# Nanobody variants against a winged helix-turn-helix protein

The target was a winged helix-turn-helix domain-containing protein from *Desulfonema limicola*.

Target sequence: MKVLRKTRKELIKKASALVKEQKESLKAIKAQLEQGAKTVPEVSEAAGMPADQVLWFMSAMKKYGEIIEAGKDGSFYRYALAGGGSEK

Starting nanobody and first baseline, numbered sequentially: QVQLQESGGGLVQAGGSLRLSCAASGTISSSDLDGWYRQAPGKQREWVAGIIDETHIHYADFVKGRFTISRDNAKNTVFLQMNSLKPEDTAVYYCNRLDIDSTSGRGPWGKGTQVTVSS

Predicted starting complex, target first:
Amino acid sequence: MKVLRKTRKELIKKASALVKEQKESLKAIKAQLEQGAKTVPEVSEAAGMPADQVLWFMSAMKKYGEIIEAGKDGSFYRYALAGGGSEK
Amino acid sequence: QVQLQESGGGLVQAGGSLRLSCAASGTISSSDLDGWYRQAPGKQREWVAGIIDETHIHYADFVKGRFTISRDNAKNTVFLQMNSLKPEDTAVYYCNRLDIDSTSGRGPWGKGTQVTVSS
């Protein structure tokens, strides 16, 4: 059964509401990476955060071992959560 | 209970400069994400700049090299040097600090410091 899809206005509304606290931003980034390895632009779009802000958070996550580089997609690295040991 | 206290705001003419300070009281975390945000009347709070360390500094596109974030090596104070100010930079400026791996709560956003840029 297909549920109703939200319009672009609903997506813009959600993006505007995501600019609250750094903890919510961190959770949003982690939620995207739980789905698989992603680039900064992919995380930026999905989380509704400016790409430079995403890069700021993910740079910190990488420095402290929370994520790893998991390959390259053109000019961008793909990043993955560093769960349970080495990632392939 | 860690508190962040912003200061250094004021009234300045367009083209002028201000230096904002964010003093932290209490225990300093080694994993801090220090950032500056701003909120203009009727708008959502927006990210301005963030620092992890001296080699990991990031800025929002709208500051275009006009602002510089820095941090005291003792990590008690974060600064935002604001140059070439424009009327659209008028806002309350807030700092925020987050330990990347912490579940400890920081308090809510502080009162901020008002920056008013007149034309």
């Amino acid at each position: 059964m297909k549920v109703l899809r939200k319009t672009r206005k609903e997506l813009i509304k959600k993006a505007s509401a995501l600019v609250k606290e750094q903890k919510e931003s961190l959770k949003a980034i982690k939620a995207q990476l739980e789905q698989g390895a992603k680039t900064v632009p992919e995380v930026s779009e999905a989380a509704g955060m400016p790409a430079d802000q995403v890069l700021w958070f993910m740079s910190a996550m990488k420095k402290y071992g929370e994520i790893i580089e998991a390959g390259k997609d053109g000019s961008f690295y793909r990043y993955a959560l560093a769960g349970g040991g080495s990632e392939k | 209970q860690v508190q962040l206290q912003e200061s250094g705001g004021g009234l300045v003419q367009a083209g002028g400069s201000l230096r904002l300070s964010c003093a932290a009281s209490g225990t300093i975390s080694s994993s801090d994400l220090d950032g500056w945000y701003r909120q203009a009347p009727g708008k959502q709070r927006e990210w301005v700049a963030g620092i992890i360390d001296e080699t990991h500094i990031h800025y929002a596109d709208f500051v275009k090299g006009r602002f510089t974030i820095s941090r005291d090596n003792a990590k008690n104070t974060v600064f935002l040097q604001m140059n070439s100010l424009k009327p659209e930079d008028t806002a309350v400026y807030y700092c925020n600090r987050l330990d990347i791996d912490s579940t400890s709560g920081r308090g809510p956003w502080g009162k901020g410091t008002q920056v008013t840029v007149s034309s």

All structures and binding outcomes here came from computation rather than experiment.

## G35D

Binder G35, in CDR1, only grazed target W56. The predicted affinity conferred by G35D trailed that of the baseline, which was kept. The variant could not be placed reliably on the target. Glycine has no side chain, so aspartate probably brought unwelcome bulk and charge close to the tryptophan ring.

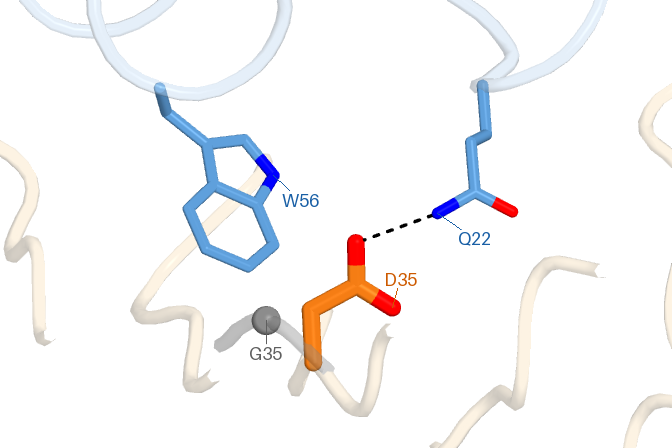
G35D near target Q22 and W56, with the old side chain in gray, the new one in orange and target residues in blue. The close-ups each come from a single predicted structure, whose polar contacts are dashed; only those that persist from model to model count as bonds in the text.

## G50D + Y59H

In binder CDR2, G50 lay at the edge of target W56, and Y59 brushed target D52. When binding was modelled for G50D + Y59H, the result was a large loss, and the baseline stood. No dependable complex emerged. Crowding of W56 by another aspartate was plausible, but the two substitutions were not separated.

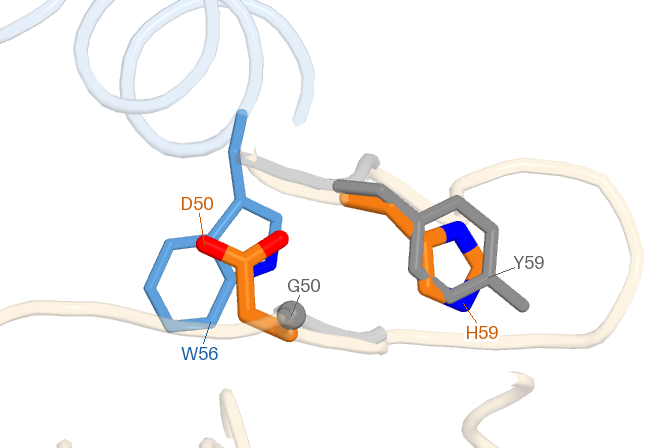
G50D + Y59H overlaid on the earlier pose, with target W56.

## I100L

Binder I100, in CDR3, rested against target L26, A60, M61 and Y64. With I100L in place, the target was predicted to be engaged about as well as by the baseline, so isoleucine stayed. Leucine kept L26, A60 and M61 but lost Y64, while binder N96 stopped packing against target Q22. This largely hydrophobic patch apparently accepted either branching pattern in a side chain of this size.

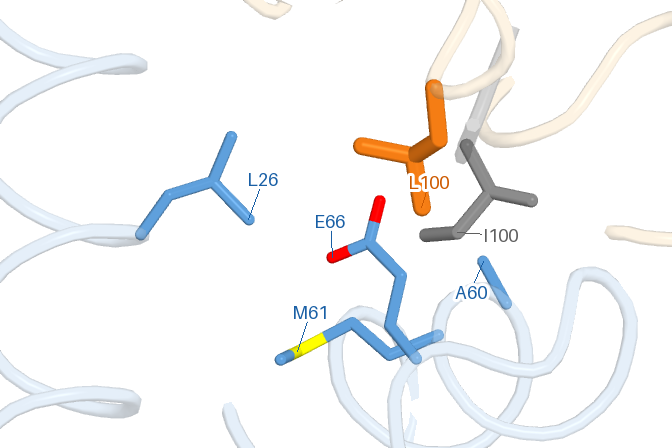
I100L with target L26, A60, M61 and E66, the old binder overlaid on the new pose.

## S30D + D101R

Binder S30, in CDR1, made marginal contact with target Y64, and D101, in CDR3, sat near the like charge of target E66. The S30D + D101R mutant was expected to bind more avidly than the baseline, and it became the new one.

D30 lay against Y64 and formed a backbone hydrogen bond with it, and R101 also reached that ring. Replacing an acid with arginine near E66 probably relieved repulsion, although this variant alone could not apportion the gain.

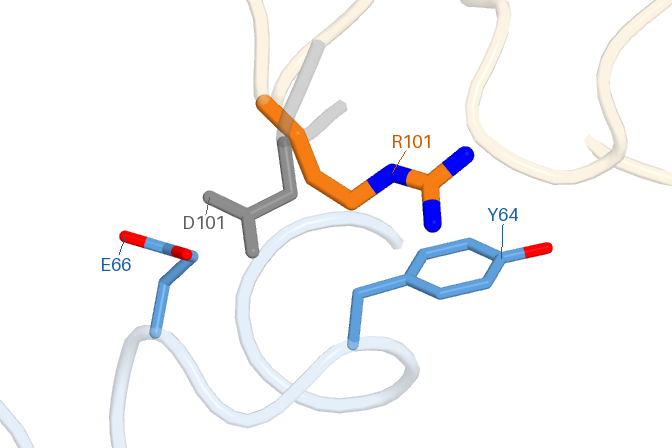
D101R beside target Y64 and E66.

## D30N

Binder D30 touched target Y64 and shared a backbone hydrogen bond with it. D30N vs. the baseline was roughly equivalent in predicted binding, and aspartate was retained. Asparagine, its neutral counterpart, made no lasting target contact. Since losing that contact cost so little, the preceding gain may have owed more to D101R.

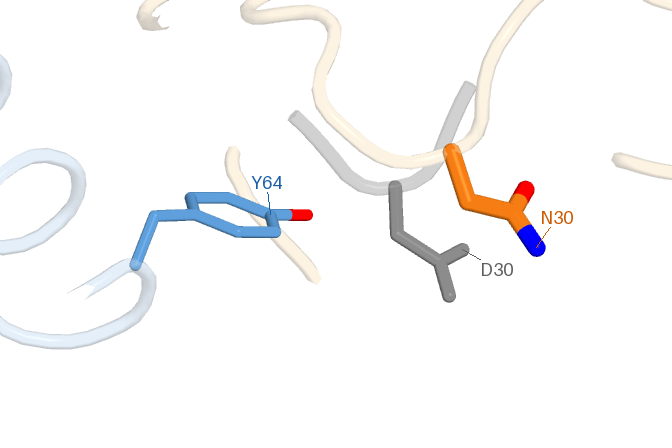
D30N near target Y64.

## H58F

Binder H58, in CDR2, lay against target L55 and W56. The computed affinity conferred by H58F exceeded that of the baseline, and the substitution was carried forward. Phenylalanine met the same residues, while a hydrogen bond from binder N96 to target Q22 disappeared. A nonpolar ring likely suited the leucine and tryptophan better than the polar imidazole had.

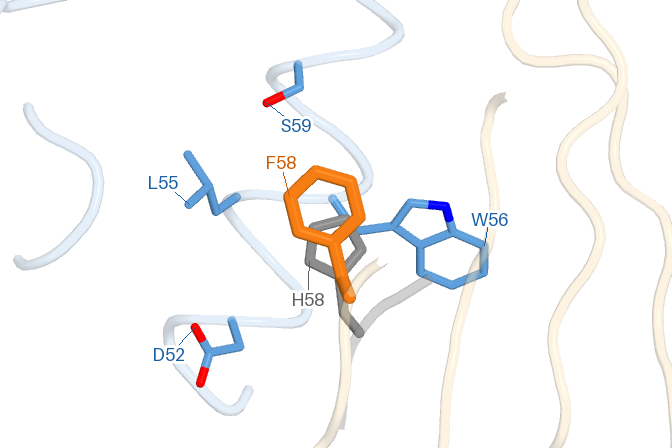
H58F among target D52, L55, W56 and S59.

## D34L + R101V

Binder D34, in CDR1, skimmed target W56, while R101 by now contacted both target Y64 and E66. Modelling of D34L + R101V showed a large loss in binding, leaving the baseline unchanged. The position of the binder became uncertain. Valine lacks arginine's reach and charge, and leucine could have disturbed CDR1, so either might have been responsible.

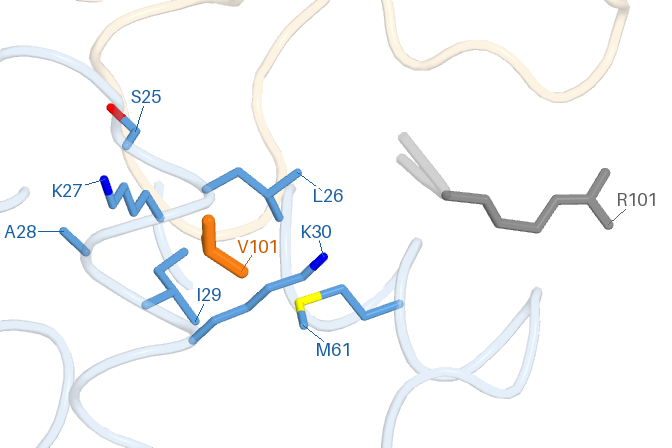
R101V overlaid on the earlier pose, with target residues including L26, K30 and M61.

## I100D + S104A

Binder I100 nestled among target L26, F57, A60, M61 and Y64, whereas S104, also in CDR3, had no persistent target contact. With I100D + S104A in place, predicted engagement was far worse than for the baseline, and neither substitution was kept. No credible binding mode was found. Burying a carboxylate in a hydrophobic patch seemed the likelier cause, though S104A was not tested alone.

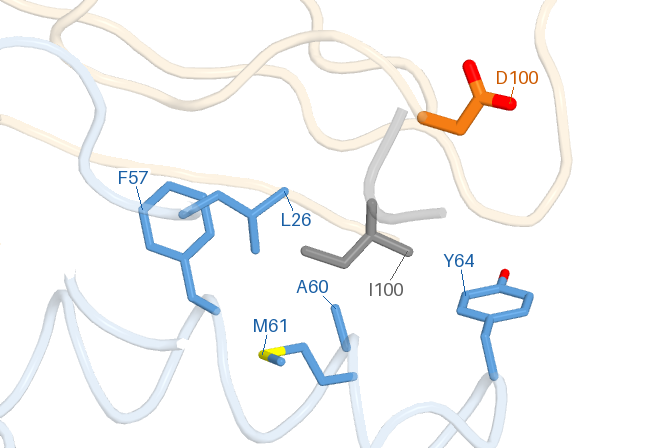
I100D overlaid on the earlier pose, with target L26, F57, A60, M61 and Y64.

## R101P + G105S

Binder R101 leaned on target Y64 and E66, and G105, further along CDR3, had no regular partner on the target. The R101P + G105S mutant was expected to bind far less avidly than the baseline and was set aside. Its placement was unreliable. Proline removed the long cationic side chain and restricts the backbone, while serine is less flexible than glycine, so both could have reshaped the loop.

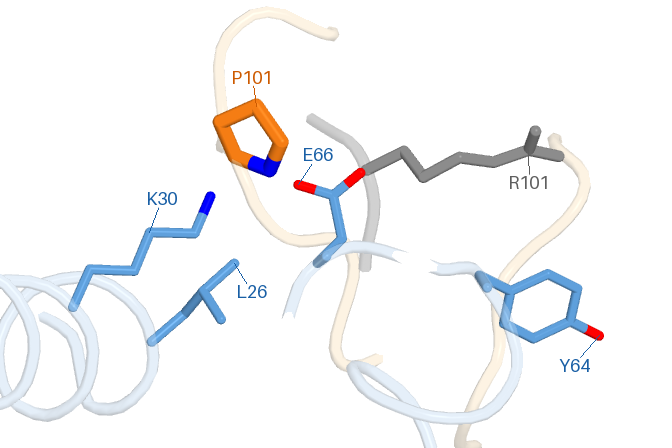
R101P overlaid on the earlier pose, with target L26, K30, Y64 and E66.

## I100F

Binder I100 occupied the patch formed by target L26, F57, A60, M61 and Y64. I100F vs. the baseline was weaker in the prediction, so isoleucine remained. Phenylalanine reached target E66 but lost F57, as did binder L98. The ring was probably too bulky to sit as isoleucine or leucine did, and may have nudged CDR3 away from F57.

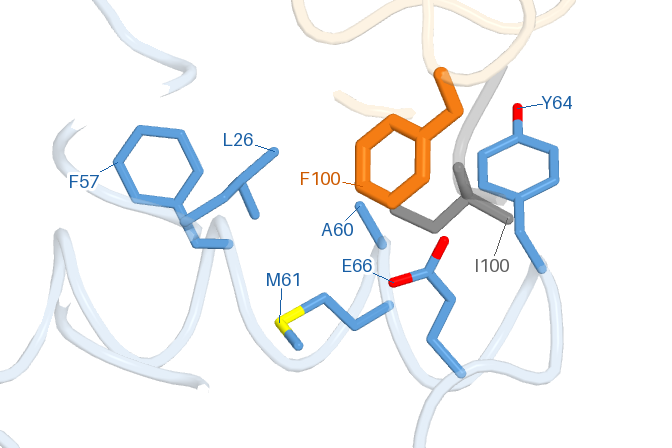
I100F among target L26, F57, A60, M61, Y64 and E66.

## I52V + F58L

In binder CDR2, I52 contacted target W56, S59 and A60, and F58 covered target L55 and W56. The predicted affinity conferred by I52V + F58L fell far below that of the baseline, which was retained. No trustworthy arrangement of the two chains resulted. Both side chains shrank, possibly leaving the helix around W56 poorly covered, but their individual effects were unresolved.

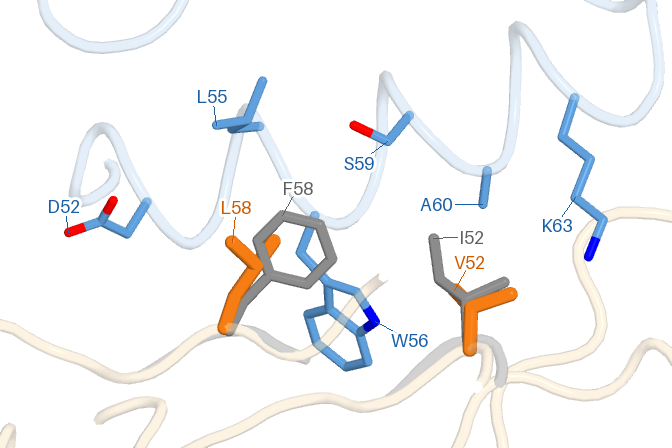
I52V + F58L overlaid on the earlier pose, with target D52, L55, W56, S59, A60 and K63.

## F58M

The ring of binder F58 sat against target L55 and W56. Binding computed for F58M showed a loss relative to the baseline, and phenylalanine stayed.

Methionine touched the same residues, but other contacts shifted. Binder I52 exchanged target S59 for K63 and Y64. At target D52, a salt bridge from binder K64 gave way to a backbone hydrogen bond with binder D61. A flat, rigid ring probably fitted position 58 better than a flexible chain.

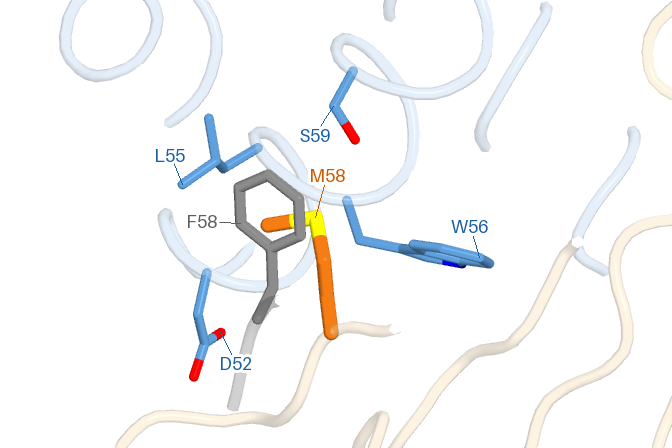
F58M among target D52, L55, W56 and S59.

## G50R

Binder G50 made only glancing contact with target W56. With G50R in place, the target was predicted to be engaged far worse than by the baseline, so glycine was kept. The complex could not be modelled with confidence. As the earlier variant containing G50D had also fared badly, lack of room seemed a better explanation than the sign of the charge.

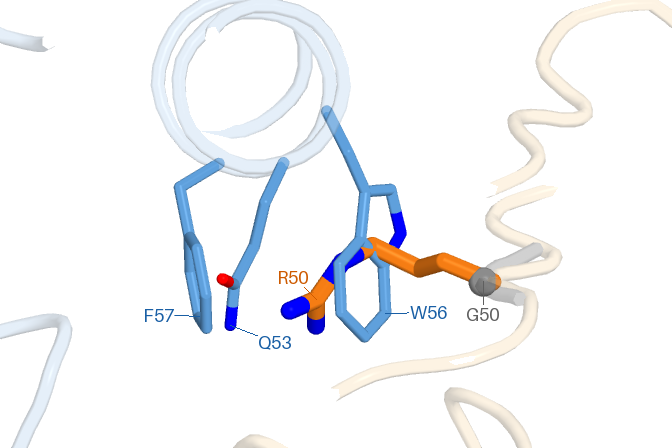
G50R overlaid on the earlier pose, with target Q53, W56 and F57.

## L33I + I52V

Binder L33, in CDR1, lay against target W56, F57 and A60, and I52 against W56, S59 and A60. The L33I + I52V mutant was expected to bind more avidly than the baseline, which it replaced.

I33 kept W56 and F57, and V52 kept only A60. Elsewhere in the binder, Y37 gained contact with W56, I51 gained a backbone hydrogen bond to it, and F58 reached target S59, although the salt bridge from binder K64 to target D52 was lost. Together, the substitutions may have let the helix settle more snugly. The tolerance of valine here also pointed to F58L as the likelier liability in I52V + F58L.

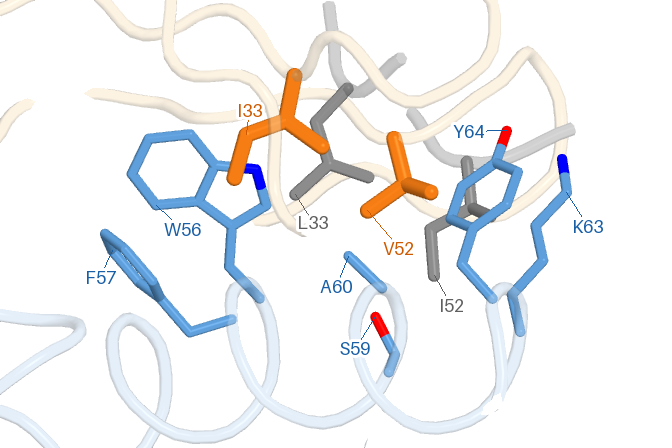
L33I + I52V with target W56, F57, S59, A60, K63 and Y64.

## R101E

Binder R101 extended along target Y64 and E66. R101E vs. the baseline was far weaker in the prediction, and arginine remained. No well-defined complex was obtained. Glutamate presumably restored the repulsion from E66 seen with the original aspartate, while giving up arginine's fit against the tyrosine.

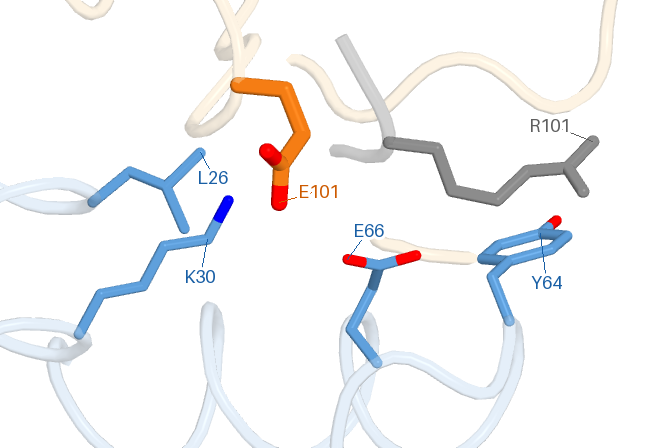
R101E overlaid on the earlier pose, with target L26, K30, Y64 and E66.

## D34E + G50A

Binder D34 and G50 each made slight contact with target W56. The modelled affinity conferred by D34E + G50A lagged far behind that of the baseline, and both were discarded. The binder had no convincing placement. Each substitution added just one carbon, suggesting a tight fit near W56, though neither could be blamed individually.

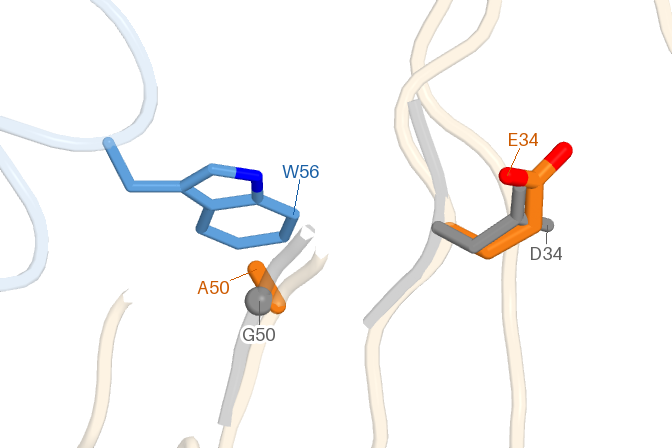
D34E + G50A overlaid on the earlier pose, with target W56.

## I51V + R101Y

Binder I51, in CDR2, had a backbone hydrogen bond with target W56, and R101 contacted target Y64 and E66. Predicted binding for I51V + R101Y showed a large loss, so the baseline held. The docking geometry was again uncertain. Valine could in principle preserve a main-chain bond, making the loss of arginine near E66 the more likely cause, but R101Y was not isolated.

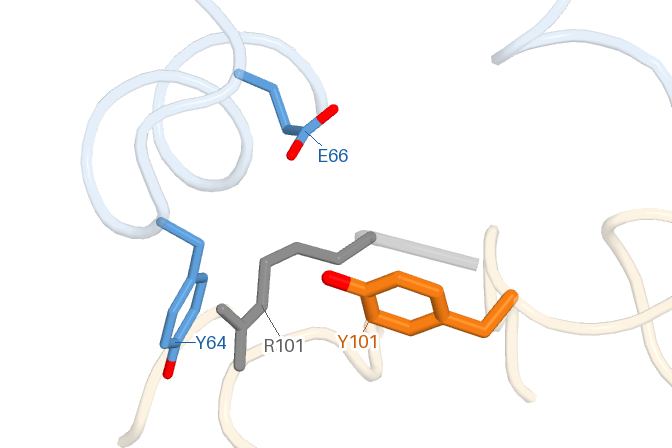
R101Y overlaid on the earlier pose, with target Y64 and E66.

## Final design and target preferences

The best design carried S30D + L33I + I52V + H58F + D101R. It was predicted to bind far better than the starting nanobody, with moderate confidence in the modelled interface.

Final sequence: QVQLQESGGGLVQAGGSLRLSCAASGTISDSDIDGWYRQAPGKQREWVAGIVDETHIFYADFVKGRFTISRDNAKNTVFLQMNSLKPEDTAVYYCNRLDIRSTSGRGPWGKGTQVTVSS

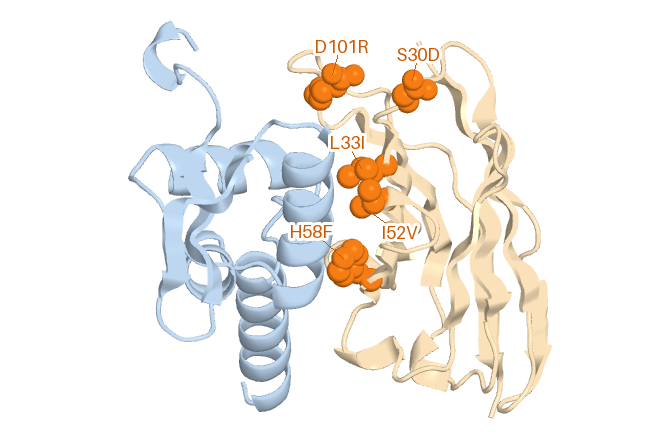
The final complex, with the target in pale blue, the binder in pale orange and side chains differing from the start as orange spheres.

The predictions favored close, mostly nonpolar coverage of the target helix bearing W56. Binder I33, Y37, W47 and F58 surrounded that tryptophan, and I51 hydrogen-bonded to it through the backbone. Phenylalanine did best at binder position 58, and I33 and V52 helped as a pair.

Binder L98 covered target L26 and F57, while position 100 needed a medium aliphatic side chain, isoleucine or leucine, against target L26, A60 and M61. At the polar margin, arginine was preferred at binder position 101, beside target Y64 and E66, and binder D53 retained its salt bridge to target K63. Binder position 30 accepted aspartate or asparagine.

The predictions argued against replacing binder G35 or G50 with charged residues, placing a large ring or an acid at position 100, losing the ring at 58, or putting negative charge at 101. Changes to binder D34 also looked risky, although they were only tested alongside other substitutions.